The target was a DUF3572 domain-containing protein from Erythrobacteraceae, possibly just one domain of it. Its site was mostly helical, with a nonpolar patch bordered by polar and charged side chains.

Target sequence: MALSWLLQDQRLADRFLGLTGLSPDSLREGIGTREVQSAVLEFLAGNEGDMVAAADALGLTPERIVKARDALSGRRYEV

The starting design was an 84-residue minibinder with three helices: SHMKRIIMKIAGGFQRMVERMIAKLKKKKKDGKASKNEKRKLKKLQKLLKEVKAYRKAIPSMTPAEALKELLNLQIDYLDILAN

The two are predicted to dock like this:
Amino acid sequence: MALSWLLQDQRLADRFLGLTGLSPDSLREGIGTREVQSAVLEFLAGNEGDMVAAADALGLTPERIVKARDALSGRRYEV
Amino acid sequence: SHMKRIIMKIAGGFQRMVERMIAKLKKKKKDGKASKNEKRKLKKLQKLLKEVKAYRKAIPSMTPAEALKELLNLQIDYLDILAN
């Protein structure tokens, strides 16, 4: 659901594609893949405002978005 | 259910996004500033908007999984139109 939520906002969609380097064709081919799902969660987790807005729209908490990101990428720590 | 309610809200937001892009391109065309490619995109977006409206009317008869799959297809069609 998070992908469709971000794709309904022109600013978010433009930033997502710009940051990930994905083309529309690559996105269509990869919708069900771990790579695309991880990219969506990384994008949301990288901006608190977007993460909070997504969580609210999807009926989740920001913590659950972070947990989903971490589960897909394994353990990731920034030092 | 919950999932279809969220899908309906996202689909509504998506329709408004498509309408805003159409309005933007129509203004450029009226002002004589729209390129040949932008005029082509405008025609494709107007066709897409009709498909989005029909899709939204069909959501109540779909499963949540079907509704999500079709929404993503339409959203990617939008992105493809803009990219080309």

All structures and effects on binding described here were computed rather than measured, and may be mistaken.

At the start, the binder's first helix laid Ile6, Ile7, Ile10 and Met17 along the target's N-terminal stretch, from Met1 to Gln10. Its third helix ran from the target's Met1 and Ser4, across Leu3, Leu7, Leu17, Leu27 and Ile31, to an edge formed by Pro24, Asp25 and Arg28. Each mutant was made from the current lead, the best design up to that point, and compared with it. All substitutions were in the binder.

The first mutant combined Phe14→Trp, Leu71→Asp, Leu72→Asn and Leu82→Phe, and ranked far worse. On the third helix, Leu71 had rested against the target's Ser4, and Leu72 against Leu3, Ser4 and Ile31; the other two positions made only glancing contact. The mutant could not be placed reliably on the target. Burying polar groups where leucines had been was a plausible cause, although no substitution was tested alone.

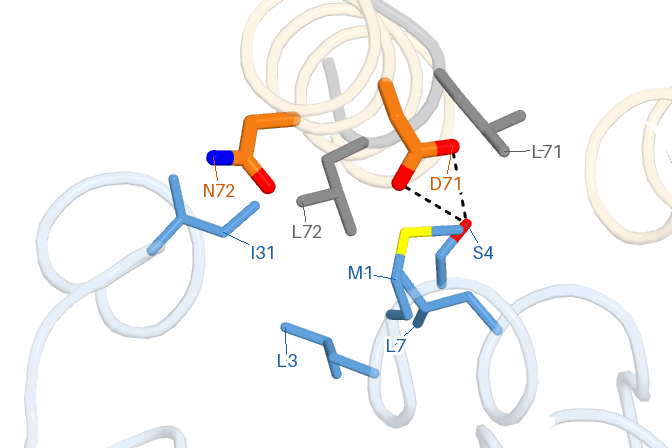
Leu72→Asn and Leu71→Asp, with old side chains in gray, new ones in orange, and target residues including Leu3, Ser4 and Ile31 in blue. Each close-up shows one of several predicted models, with close polar atoms joined by dashes; the description keeps to bonds found in a majority of the models.

Phe14→Leu, Leu68→Trp, Ile76→Ser and Tyr78→Phe together gave a large predicted loss. Ile76 had covered the target's Pro24, Leu27, Arg28 and Ile31, while Tyr78 had hydrogen-bonded to its Gln10. No dependable complex emerged, but serine would offer little of isoleucine's nonpolar surface, and phenylalanine lacks tyrosine's hydroxyl. Either could have contributed.

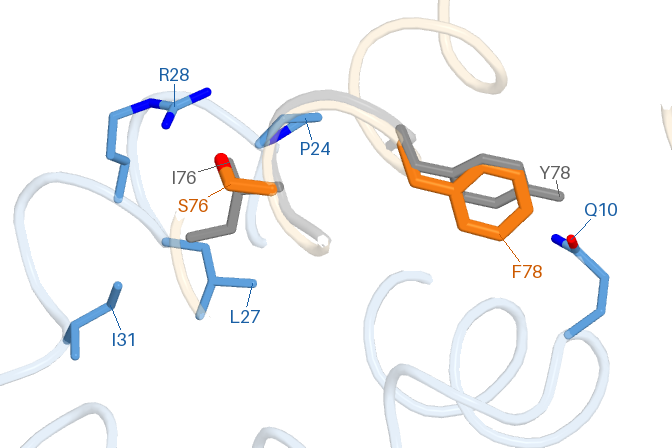
Ile76→Ser and Tyr78→Phe, overlaid on the earlier design's pose, with the target's Gln10, Pro24, Leu27, Arg28 and Ile31.

With Ile10→Val alone, predicted affinity decreased. Ile10 had reached from the first helix to the target's Ser4, Trp5 and Gln8, and with valine the binding arrangement became uncertain. Valine is just one carbon smaller and similarly branched, which suggested that this spot needed the full reach of isoleucine.

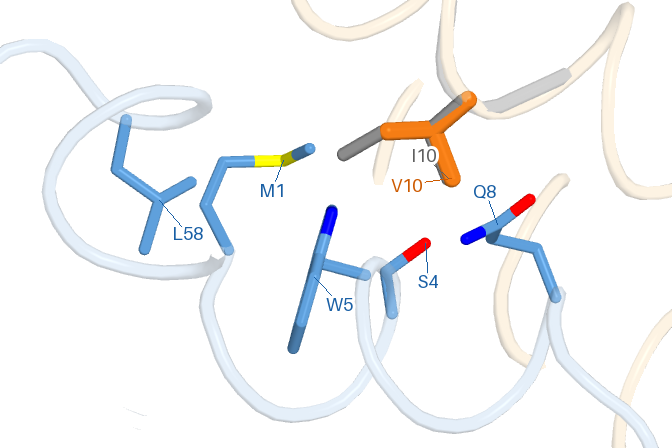
Ile10→Val beside the target's Ser4, Trp5 and Gln8.

Asp80→Ser, near the end of the third helix, was favored by the calculation. The aspartate had sat close to the target's Asp25, pairing two negative charges. Serine only brushed Pro24, Asp25 and Arg28, so the benefit probably came from relieving repulsion. This mutant became the current lead.

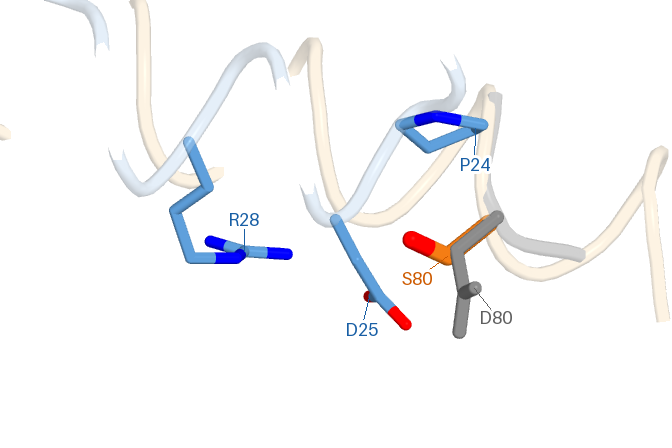
Asp80→Ser with the target's Pro24, Asp25 and Arg28.

Ala54→Lys left predicted affinity essentially unchanged. The position lay on the second helix, where neither side chain made a lasting contact with the target, so the added charge had no evident partner. Alanine stayed.

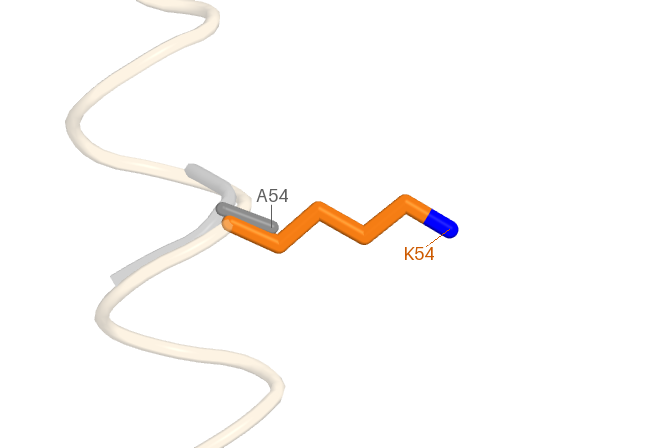
Ala54→Lys, with no target residue near enough to draw.

The combination of Ile10→Leu, Thr63→Pro, Leu68→Ala and Ser80→Ile was predicted to be damaging. Leu10 kept the target's Ser4 and Trp5 but lost Gln8, Ala68 hardly reached Met1, and loop position 63 remained out of contact. Ile80 now leaned on the target's Pro24, and the binder's Gln75 gained a hydrogen bond to Ser4. However, the binder's Ile76 lost Pro24 and its Ile6 lost Met1. The scattered losses in packing may have outweighed the additions.

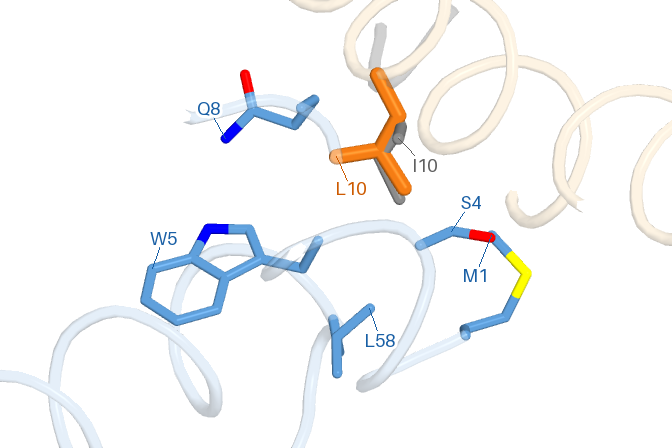
Ile10→Leu among the target's Ser4, Trp5 and Gln8.

Predicted affinity fell sharply with Ile10→Leu, Gln75→Thr, Leu79→Tyr and Ala83→Phe. Gln75 had hydrogen-bonded to the backbone of the target's Ser4, Leu79 had nestled against Leu7, Leu17 and Pro24, and Ala83 had also met Pro24. There was no trustworthy model of the new complex. Threonine may have been too short for the hydrogen bond, and the aromatic rings too large for the space.

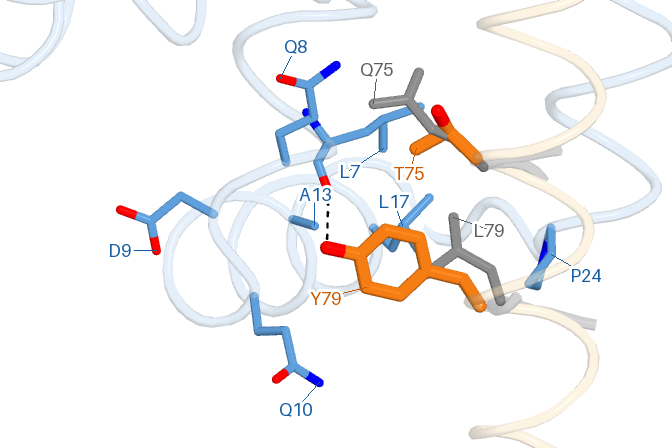
Leu79→Tyr and Gln75→Thr with target residues including Leu7, Leu17 and Pro24.

Met3→Gln, Arg16→Lys, Tyr55→Phe and Leu68→Met produced a predicted gain. Gln3 lay against the target's Met1, as methionine had, and positions 16 and 55 had no persistent target contact before or after. Met68, on the third helix, preserved the contact with Met1 and also reached Ser4. That was the visible difference at the interface, but it did not establish which substitution mattered. All four were carried into the current lead.

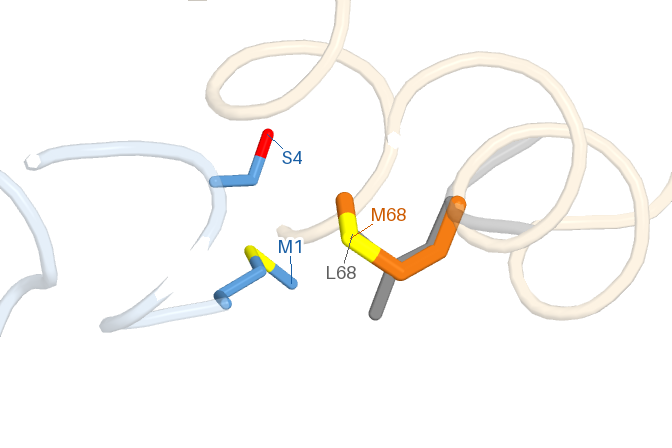
Leu68→Met next to the target's Met1 and Ser4.

Met68→Ala was predicted to be tolerated, ranking about level with the current lead. Alanine gave up the packing on the target's Met1 and Ser4 without apparent cost, implying that nonpolar bulk here contributed little and casting doubt on that packing as the source of the preceding gain. The current lead kept methionine.

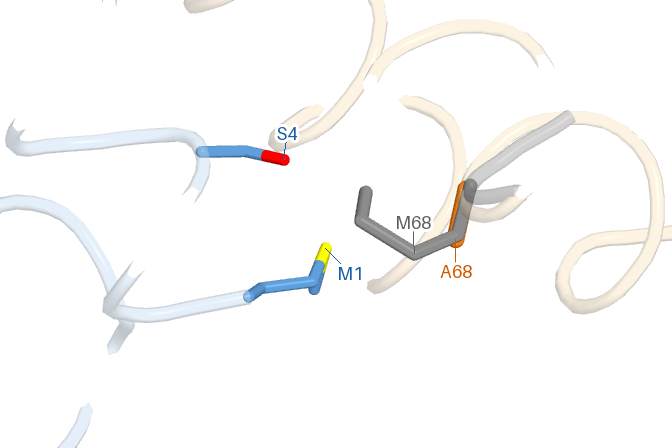
Met68→Ala with the target's Met1 and Ser4.

A mutant carrying Phe55→Tyr, Ile76→Phe, Ser80→Asp and Leu82→Met ranked worse. Phe76 retained the target's Leu27 and Arg28, with a backbone hydrogen bond to the latter, but lost Pro24 and Ile31. Asp80 formed a salt bridge with Arg28 while bringing negative charge back beside Asp25, and the binder's Asn73 lost a hydrogen bond to Arg28. Neither Tyr55 nor Met82 engaged the target. Poorer fit at 76 and renewed repulsion at 80 were the likeliest explanations.

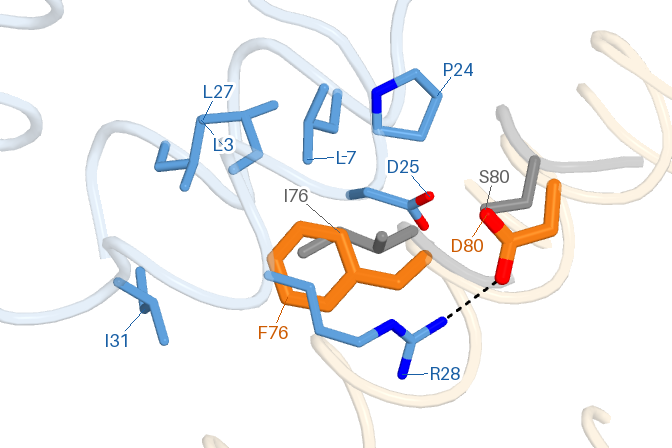
Ile76→Phe and Ser80→Asp facing the target's Pro24, Asp25, Leu27, Arg28 and Ile31.

The calculation also disfavored Arg40→Lys, Met68→Leu, Ile76→Phe and Ser80→Glu as a set. Position 40 was away from the interface, Leu68 no longer reached the target's Ser4, and Phe76 held on to Ile31 this time but again missed Pro24. Glu80 behaved like aspartate, bridging to Arg28 while lying near Asp25. The longer acid thus did not escape the like charge, and its salt bridge was not enough to rescue this combination.

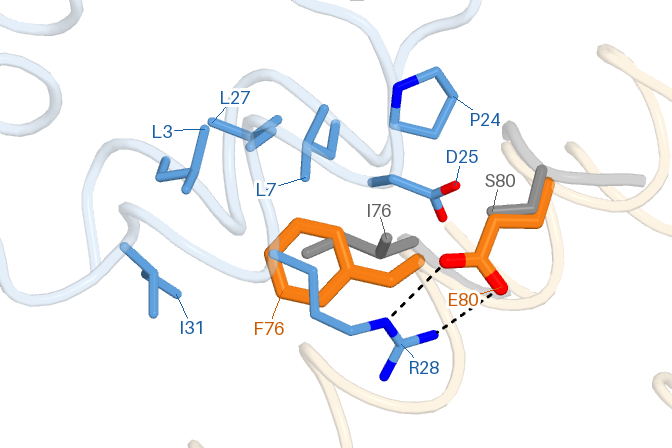
Ile76→Phe and Ser80→Glu with the target's Pro24, Asp25, Leu27, Arg28 and Ile31.

Asp77→Tyr made no appreciable difference to predicted affinity. On the third helix, a salt bridge to the target's Arg28 gave way to a light touch on the same residue. The ion pair seemed dispensable, perhaps because water competes well for charges at an interface's edge. The substitution was not adopted.

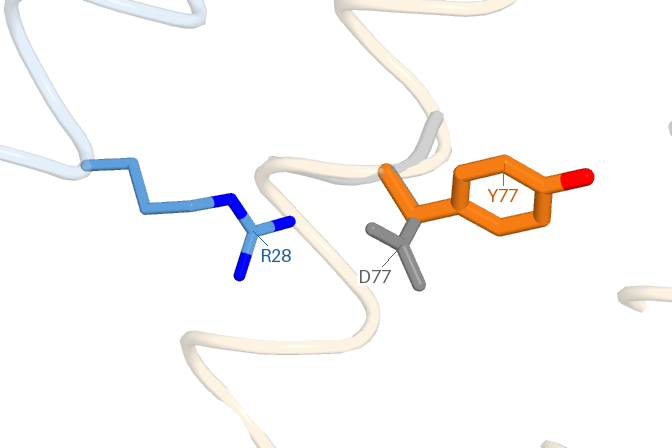
Asp77→Tyr beside the target's Arg28.

Gly12→Ser was neutral in the calculation. Serine usually suits a helix somewhat better than glycine, but neither residue at this first-helix position had a steady partner on the target. The current lead was retained.

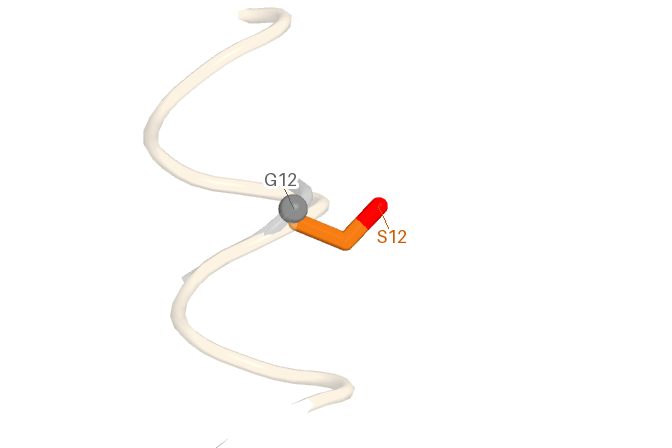
Gly12→Ser, with no target residue within drawing distance.

Gln75→Tyr, on its own, was predicted to be severely damaging. Glutamine had packed against the target's Ser4 and Leu7 while hydrogen-bonding to the Ser4 backbone; with tyrosine, no convincing binding mode was found. A rigid ring probably could neither fit the space nor place its hydroxyl where the amide had been. Here the effect belonged clearly to one position.

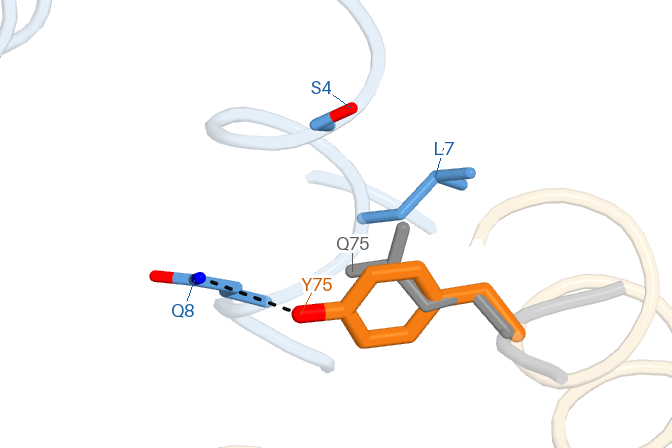
Gln75→Tyr with the target's Ser4, Leu7 and Gln8.

Ile6→Val, Ile10→Thr, Met68→Trp and Ala83→Met brought a large decrease in predicted affinity. Val6 still met the target's Leu58 but lost Met1, and Thr10 kept Ser4 and Gln8 but lost Trp5. The larger Trp68 and Met83 reached only the residues their predecessors had. Thinner packing along the first helix would agree with the result for Ile10→Val, although the added bulk may also have hurt.

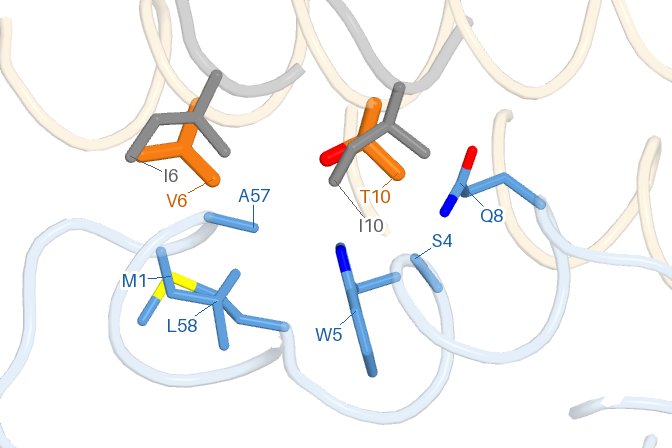
Ile10→Thr and Ile6→Val with target residues including Met1, Trp5 and Leu58.

With Met68→Asp, predicted affinity increased. Methionine had simply packed against the target's Met1 and Ser4. Aspartate stayed against Met1 and formed hydrogen bonds to its backbone and to Ser4. Since alanine had done about as well as methionine, the gain probably reflected these polar interactions; a short carboxylate is well suited to accepting hydrogen bonds near the start of a helix. This substitution was kept.

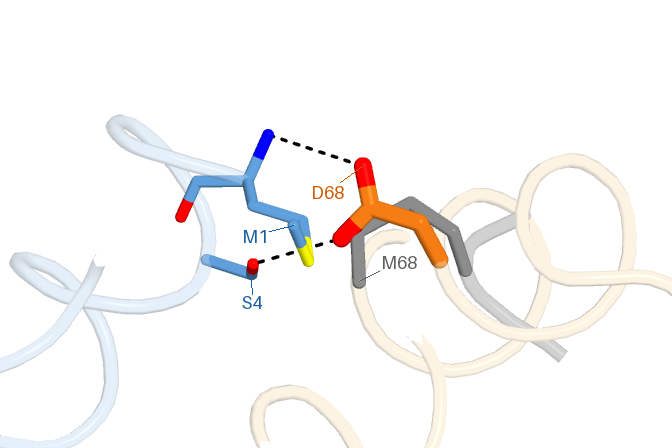
Met68→Asp beside the target's Met1 and Ser4.

That mutant was the best design overall: SHQKRIIMKIAGGFQKMVERMIAKLKKKKKDGKASKNEKRKLKKLQKLLKEVKAFRKAIPSMTPAEADKELLNLQIDYLSILAN

It differed from the start by Met3→Gln, Arg16→Lys, Tyr55→Phe, Leu68→Asp and Asp80→Ser. It ranked far better than the starting design, and its interface was modelled with confidence.

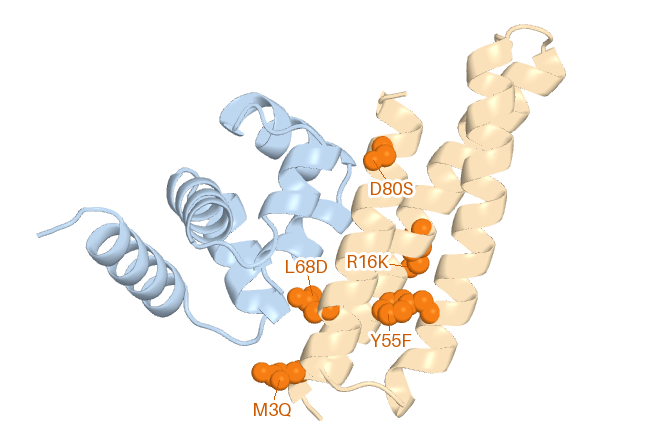
The whole final complex, with the target in pale blue, the binder in pale orange and side chains that differ from the start as orange spheres.

Taken together, the predictions favored a binder with closely fitted aliphatic side chains and a few well-placed polar ones. The clearest requirements, from single substitutions, were isoleucine at 10, against the target's Ser4, Trp5 and Gln8, and glutamine at 75, reaching the Ser4 backbone. The binder's Ile6, Leu71, Leu72, Ile76 and Leu79 supplied the surrounding packing, and Tyr78 a hydrogen bond to the target's Gln10, though these were changed only in combinations.

At the margins, the calculation preferred aspartate at 68, as a hydrogen-bond acceptor for the target's Met1 and Ser4, and a small neutral serine at 80, beside its Asp25. It was indifferent to the substitutions tried at 12, 54 and 77. The things to avoid, on these predictions, were shortening Ile10 or putting a bulky ring at 75 and, less certainly, putting polar residues at 71, 72 or 76 or aromatic ones at 76 or 79. Designs with an acid at 80 were disfavored even when it could pair with the target's Arg28.